# Editing a nanobody against Tn3 resolvase

Target, transposon Tn3 resolvase from Eubacteriales (possibly a single domain): MNYSYERVSTIKQDEKRQEMALEHIKINKRYIDKVTGKSADRPKLNKLKLEAKKTDNVYCESISRLGRNVDDLRSLCEFFKEKGVVVHFIKEGFNTNGDTYKFLLTILGAVAEMEREITAQRL

Starting binder, a nanobody: QVQLQESGGGLVQPGGSLRLSCAASGSIDTIVADGWYRQAPGKQRELVAAITLGGIILYADSVKGRFTISRDNAKNTVYLQMNSLKPEDTAVYYCTALDYFLLEFYWGQGTQVTVSS

Modelled complex:
């Protein structure tokens, strides 16, 4: 099964832009969470995490549509990897399979370490 | 808004060298990684090299030992030194930068590298 995950603002144009980025891919089921100023809940992502199984694919327009921050993105990528689910980020050309995953993890790990130090010392 | 401007592409014979440059301007304070991607005709975009603000450097296996990425922090410029060029290195090369706050990549417009006799 090929899933898409979108995290959209309340602007209708944002949802269409993400859909157009994925239009060349056969998507079997779409999961869409709306970003509001009052809630960080992602109920559709939680459903996708339960439903997706080994050999399935999850497609996102970009890494920022899946992860809210670097640590969140790392955790989600690792979760799907352990289930045998490949996550694809179209804009960046990354996926969680093979050498692109090792590279993605290395970059995110290095950035997360820098962020924690900067936040602790300068804010 | 981050603007990335590539330069240094061109036509070169096999075994030759080129140096690509990418100058970054705009709201660059939250950029934490820079990189180079390439896209050959009919192929998907692939990562070539990346460098983090902390000095971690990664290369694709196909370019290790031939390409070198470096960054001049004072000039906000990333370089890709390409040596021992091969015809399979022919592609449009894109500069990219990662904004950690937005968790987004910015992209340049690309520069063509052609390796042929």
């Amino acid at each position: 099964m090929n899933y898409s995950y979108e995290r959209v603002s309340t602007i209708k144009q944002d949802e269409k832009r993400q859909e157009m980025a994925l239009e060349h891919i056969k998507i079997n089921k779409r999961y869409i969470d709306k970003v509001t100023g009052k809630s960080a809940d992602r109920p559709k992502l939680n459903k996708l995490k339960l439903e997706a199984k080994k050999t399935d694919n999850v497609y996102c327009e970009s890494i920022s549509r899946l992860g809210r921050n670097v640590d969140d993105l790392r955790s989600l990528c690792e979760f799907f990897k352990e289930k045998g689910v490949v996550v694809h980020f179209i804009k960046e050309g990354f996926n969680t399979n093979g050498d692109t995953y090792k590279f993605l993890l290395t970059i995110l790990g290095a950035v997360a370490e820098m962020e924690r130090e900067i936040t602790a010392q300068r804010l | 808004q981050v603007q990335l401007q590539e330069s240094g592409g061109g036509l070169v014979q096999p075994g030759g060298s080129l140096r690509l440059s990418c100058a970054a301007s705009g709201s660059i304070d939250t950029i934490v990684a820079d990189g180079w991607y390439r896209q050959a005709p009919g192929k998907q975009r692939e990562l070539v090299a990346a460098i983090t603000l902390g000095g971690i450097i990664l290369y694709a296996d196909s370019v290790k030992g031939r390409f070198t990425i470096s960054r001049d922090n004072a000039k906000n410029t990333v370089y890709l030194q390409m040596n021992s060029l091969k015809p399979e290195d022919t592609a449009v090369y894109y500069c990219t930068a990662l904004d950690y706050f937005l968790l987004e990549f910015y992209w340049g417009q690309g520069t063509q590298v052609t390796v042929s006799s």

Residues are numbered sequentially along each chain, not by an antibody scheme. None of these binders has been made or assayed; all structures and binding effects are computed.

Much of the site is a helical face of the target that presents F103, T106, I107, A110, V111 and M114 to the binder's CDR1 and CDR2 loops. The binder's CDR3 reaches a neighbouring patch around target I63, K91, E92 and F94. There, binder E104 forms a salt bridge with K91, and framework Y37 hydrogen-bonds to the backbone of E92.

## CDR3 and its neighbours

Round 1. With A33→L in CDR1 and F105→R in CDR3, is predicted binding tightened or loosened?

Result: Loosened, by the look of it. Binder A33 only grazes target I107, while F105 rests against target I63, E92 and F94. The variant cannot be placed reliably. Arginine may suit that partly greasy patch poorly, or leucine may crowd position 33.

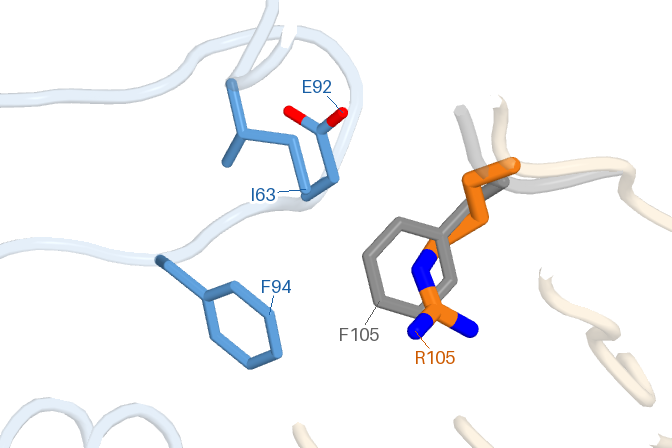
F105→R laid onto the earlier pose near target I63, E92 and F94, with the old side chain gray, the new one orange and target residues blue. These views use one predicted model apiece and draw its polar contacts as dashes; the description keeps to bonds found in a majority of the models.

Round 2. Is the variant with L102→V and F105→L, both in CDR3, predicted to bind more tightly than the best design so far?

Result: No, predicted binding is essentially unchanged. Either residue at 102 just brushes target S64. The pose shifts, and L105 keeps contact with target E92 but gives up I63 and F94, so the aromatic ring appears dispensable. Neither edit is kept.

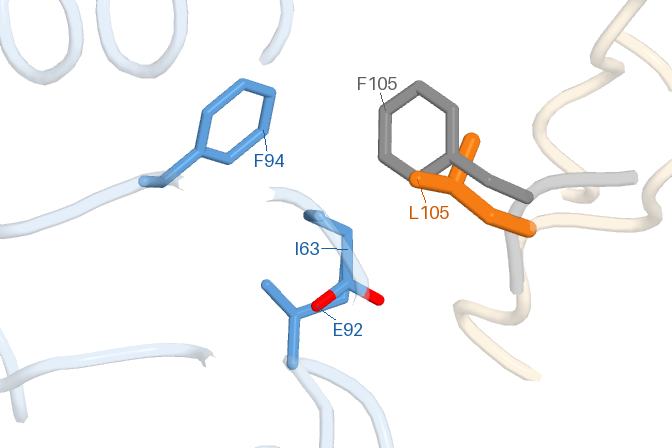
F105→L with target I63, E92 and F94.

Round 3. Would you expect G54→E in CDR2 and Y100→W in CDR3 to loosen the binder's hold?

Result: No, the modelled hold is about the same. In a shifted pose, W100 adds target V111 and I118 to the tyrosine's contact with E115. Binder G54 only skims target M114, whereas E54 sits near the like charge of target E117. A gain and a penalty may cancel, and neither edit is kept.

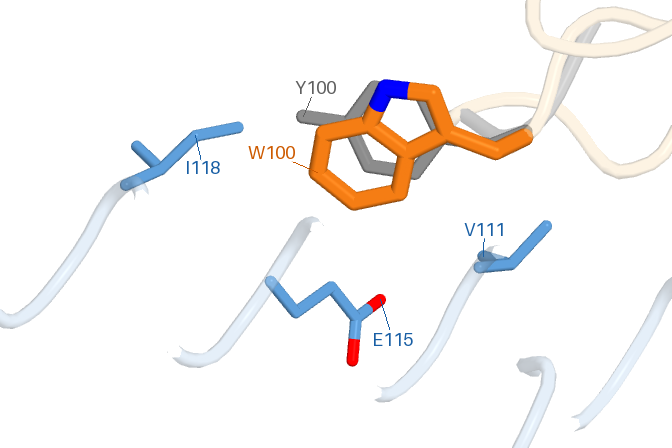
Y100→W with target V111, E115 and I118.

Round 4. What would you expect from A50→N in CDR2 with F105→N?

Result: Expect weaker binding, probably. Binder A50 lies against target F103, and F105 against target I63, E92 and F94. No dependable pose emerges for the variant. Burying polar amides without hydrogen-bond partners is costly, which could apply at either position.

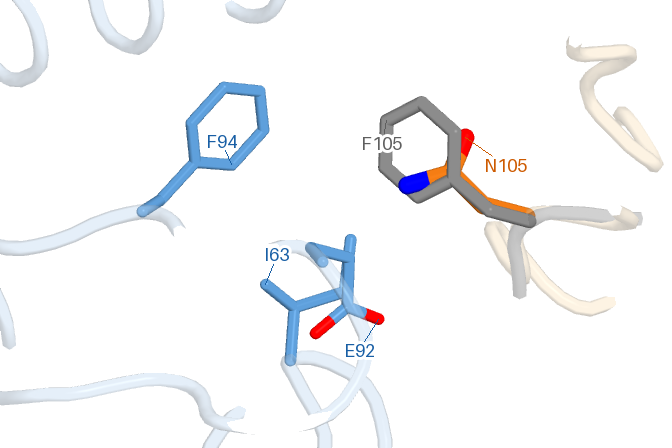
F105→N laid onto the earlier pose near target I63, E92 and F94.

Round 5. With Y100→F and L103→V in CDR3, is predicted binding tightened or loosened?

Result: Loosened, it seems. Binder Y100 meets target E115, and L103 nestles among target I63, S64, G67, N69, V70 and L73. The variant's placement is uncertain. Losing the hydroxyl or shortening the leucine could be responsible.

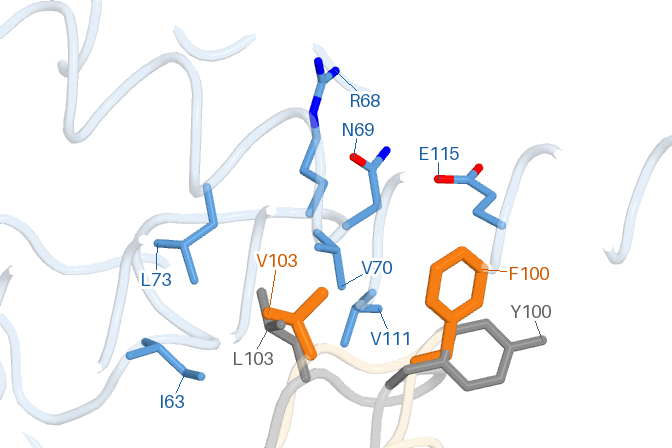
L103→V and Y100→F with target I63, R68, N69, V70, L73, V111 and E115.

Round 6. Is the variant with Y100→R and L103→D predicted to bind more tightly than the best design so far?

Result: No, predicted binding is weaker. Arginine could in principle pair with target E115, but aspartate brings a charge to the leucine's largely nonpolar niche. Without a trustworthy pose, neither effect can be confirmed.

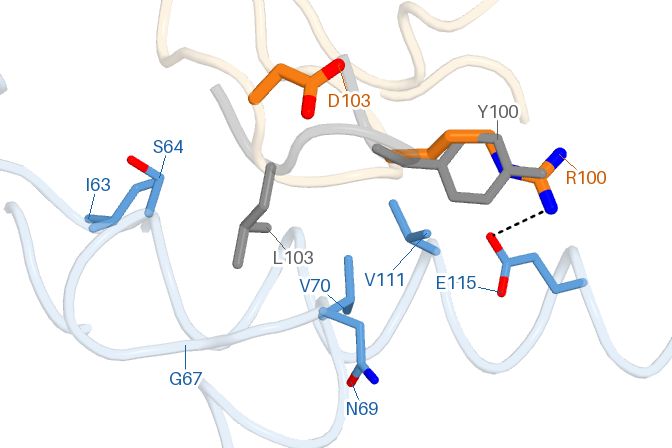
L103→D and Y100→R with target I63, S64, G67, N69, V70, V111 and E115.

## The helical face and the patch beside it

Round 7. Would you expect L58→R in CDR2 and L98→Q in CDR3 to loosen the binder's hold?

Result: Yes, the modelled hold loosens. Binder L58 covers target F103, T106 and I107, while L98 lightly touches target I63, I107 and V111. The variant finds no clear pose, plausibly because both edits bring polar groups to a hydrophobic surface. The starting binder remains the best design so far.

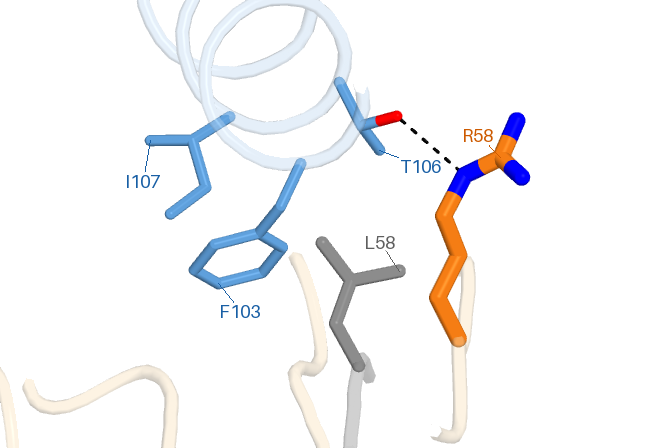
L58→R with target F103, T106 and I107.

Round 8. What would you expect from G54→Y in CDR2 with F105→L in CDR3?

Result: Expect stronger binding, probably. Where glycine only skims target M114, Y54 lays its ring against target A110 and E113. L105 again keeps only target E92. As the pose shifts, binder V32 gains target A110, Y37 settles against E92 and Q44 reaches H24, while binder L47 leaves target F103 and binder L103 leaves V70.

Since F105→L appears in the neutral pair of round 2, the tyrosine is the likelier source of the gain, though it is never tried alone. Both edits are carried forward.

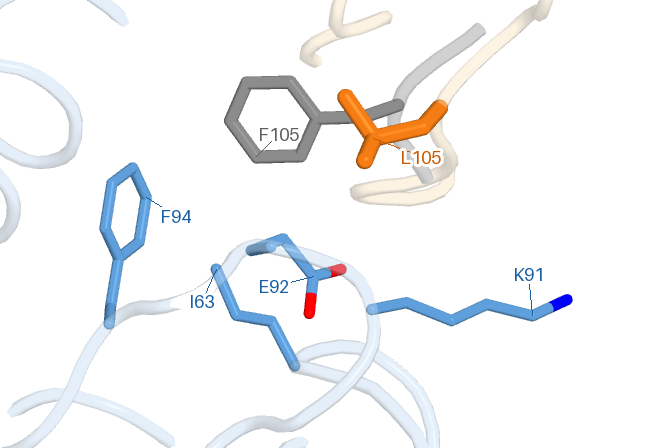
F105→L with target I63, K91, E92 and F94.

Round 9. With T52→I and I56→H in CDR2, is predicted binding tightened or loosened?

Result: Loosened, apparently. In the best design so far, binder T52 contacts target F103 and T106, and I56 also contacts T106. The variant has no convincing placement. A bulkier residue at 52 or a rigid ring at 56 may fit badly against the helix, and both edits are dropped.

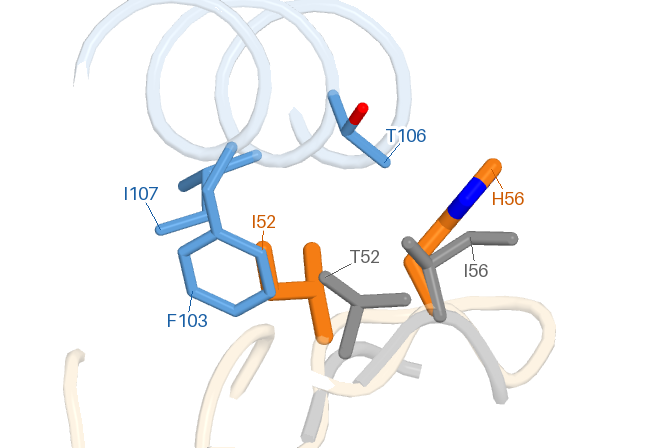
T52→I and I56→H laid onto the earlier pose near target F103, T106 and I107.

## CDR1 and the other loops along the helix

Round 10. Is the variant with A33→P in CDR1 and Y100→N in CDR3 predicted to bind more tightly than the best design so far?

Result: No, predicted binding is far weaker. Binder A33 now sits against target I107, and Y100 spans target V111, M114, E115 and I118. No reliable pose is found. Asparagine probably cannot cover that broad surface, and proline may distort CDR1. Neither edit is kept.

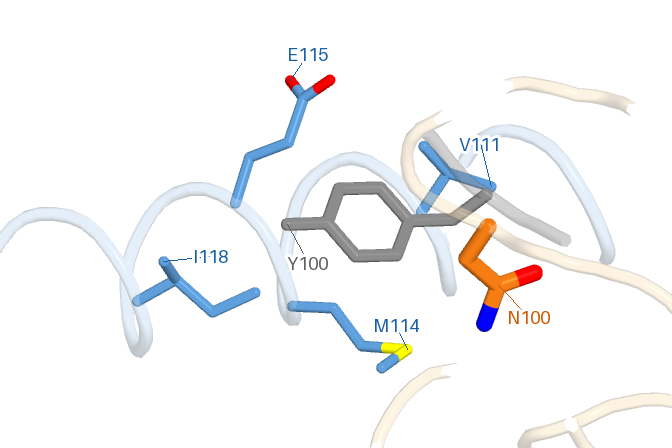
Y100→N laid onto the earlier pose near target V111, M114, E115 and I118.

Round 11. Would you expect T30→R in CDR1 and L58→Y in CDR2 to loosen the binder's hold?

Result: No, it is predicted to tighten. Position 30 only brushes target M114 before and after, and Y58 meets the same target residues as the leucine: D99, T100 and F103. Elsewhere, binder Y54 gains a hydrogen bond to target E117, and A33 loses target I107. A ring may cover F103 better, or arginine may suit the acidic residues along the helix, but the contacts do not decide it. Both edits are carried forward.

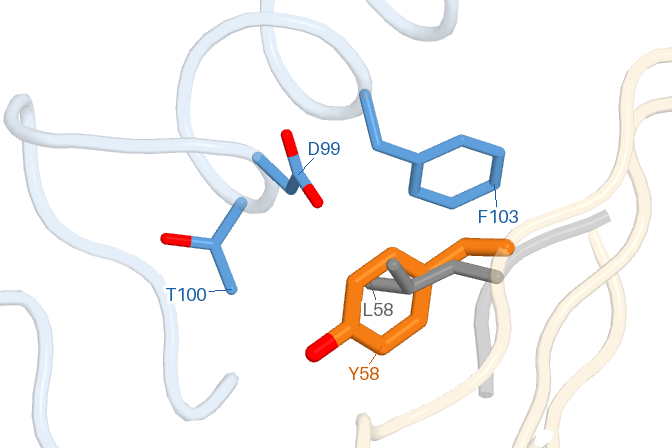
L58→Y with target D99, T100 and F103.

Round 12. What would you expect from Y100→V and L105→M in CDR3?

Result: Expect weaker binding, most likely. V100 keeps target V111 and M114 but falls short of E115 and I118, while M105 contacts target E92 just as leucine does. Binder A33 regains target I107, but V32 loses M114 and Y54 loses its hydrogen bond to E117. The smaller side chain at 100 is the likelier cause, and both edits are dropped.

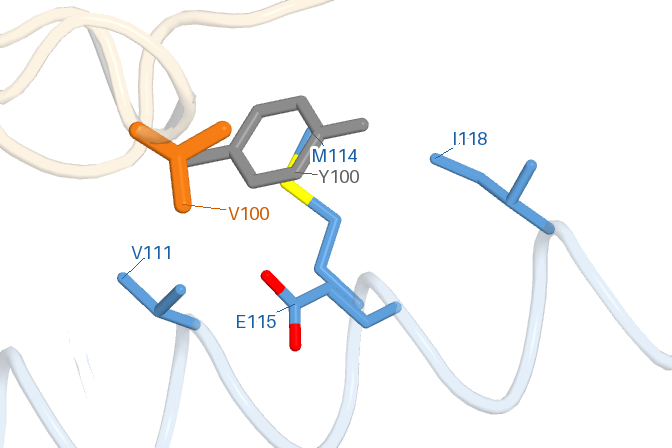
Y100→V with target V111, M114, E115 and I118.

## Around target F103 and T106, and beyond

Round 13. With T52→S and Y58→W in CDR2, is predicted binding tightened or loosened?

Result: Loosened, by the look of it. Lacking threonine's methyl group, S52 hardly reaches target F103. W58 keeps target D99, T100 and F103 and adds a hydrogen bond to the D99 backbone. Binder A33 regains target I107, while Y54 loses its bond to E117. The lost contacts may outweigh the new ones, and neither edit is kept.

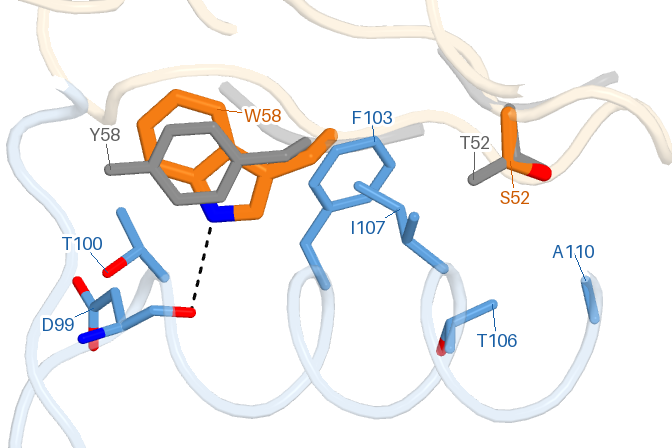
Y58→W and T52→S with target D99, T100, F103, T106, I107 and A110.

Round 14. Is the variant with I56→E in CDR2 and L103→I in CDR3 predicted to bind more tightly than the best design so far?

Result: No, predicted binding is essentially unchanged. E56 keeps the contact with target T106. Binder L103 by now lies against target I63 and V111, whereas isoleucine only grazes S64. Binder L105 gains target K91, and V32 loses M114. The leucine's contacts thus seem less than essential in this pose. Neither edit is kept.

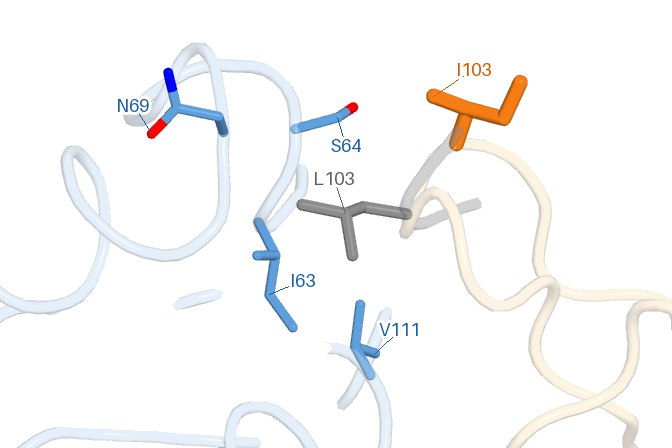
L103→I with target I63, S64, N69 and V111.

Round 15. Would you expect I56→Q and Y58→W in CDR2 to loosen the binder's hold?

Result: No, the modelled hold tightens. Q56 stays against target T106, and W58 covers T100 and F103 but no longer D99. Binder T52 gains target A110, and Y54 adds a hydrogen bond to the backbone of target M114, suggesting that CDR2 seats more closely. Since Y58→W also appears in round 13, the serine looks the likelier problem there. Both edits are carried forward.

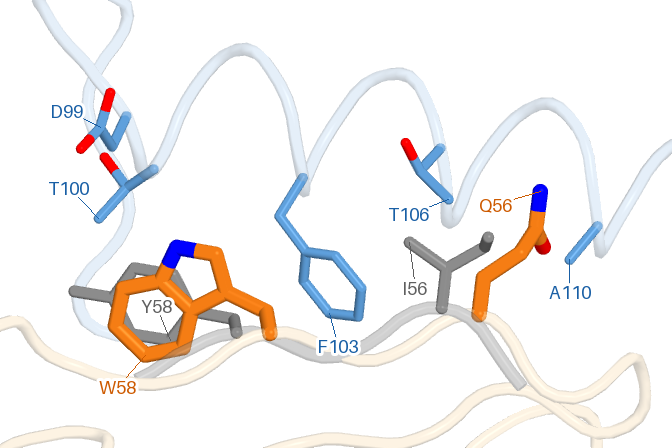
Y58→W and I56→Q with target D99, T100, F103, T106 and A110.

Round 16. What would you expect from W58→Y in CDR2 with F101→R in CDR3?

Result: Expect roughly unchanged binding. Tyrosine covers target T100 and F103 as tryptophan does, and neither residue at binder position 101 makes lasting contact with the target. The best design so far stands.

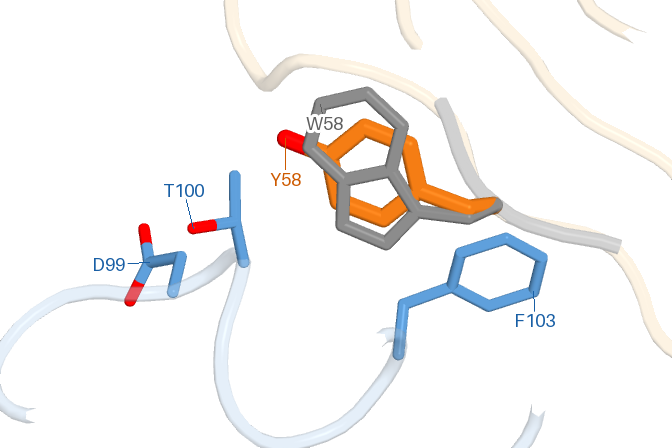
W58→Y with target D99, T100 and F103.

Round 17. With D29→S in CDR1 and W58→Y in CDR2, is predicted binding tightened or loosened?

Result: Seemingly neither. Position 29 just skims target M114 either way, and Y58 again keeps target T100 and F103. Two neutral returns to tyrosine suggest that round 15 owes more to Q56 than to W58, although the glutamine's own contacts do not show why. Neither edit is kept.

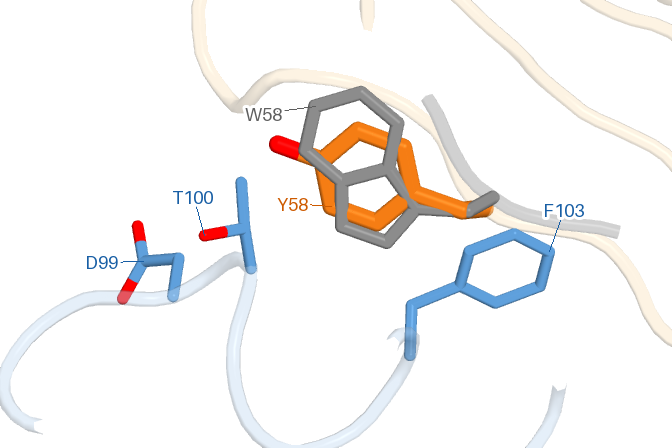
W58→Y with target D99, T100 and F103.

## What this target wants from a binder

The best design overall comes from round 15 and carries T30→R, G54→Y, I56→Q, L58→W and F105→L. It is predicted to bind far better than the starting binder, with moderate confidence in the modelled interface.

Final sequence: QVQLQESGGGLVQPGGSLRLSCAASGSIDRIVADGWYRQAPGKQRELVAAITLYGQIWYADSVKGRFTISRDNAKNTVYLQMNSLKPEDTAVYYCTALDYFLLELYWGQGTQVTVSS

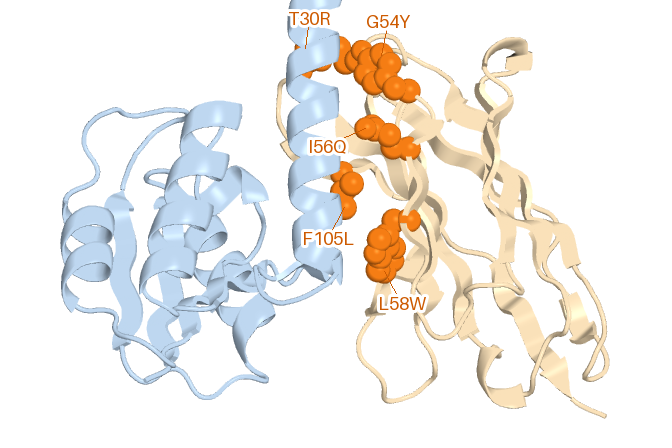
The whole final complex, with the target pale blue, the binder pale orange and the side chains that differ from the start as orange spheres.

The predictions favor broad coverage of the target helix from T100 to I118, chiefly by aromatic side chains. Because edits come in pairs, each preference is an inference. At binder position 54, tyrosine lies against target A110 and E113 and hydrogen-bonds to E117 and the M114 backbone. At 58, tyrosine or tryptophan covers target T100 and F103. At 100, tyrosine spans target V111, M114, E115 and I118; tryptophan seems tolerated, but phenylalanine appears only in a pair predicted to bind more weakly.

Between these rings, the predictions favor keeping binder V32, A33, A50, T52 and L53, with glutamine at 56 beside target T106. On the neighbouring patch, binder Y37 bonds to the target E92 backbone, and leucine serves at both 103 and 105. Binder positions 29, 101 and 102 contribute little contact and appear tolerant.

The predictions argue against small or charged residues at binder position 100, either serine or isoleucine at 52, and leucine or proline at 33. They also discourage polar or charged replacements at 50, 98, 103 and 105, arginine at 58, and probably an acidic side chain facing target E117.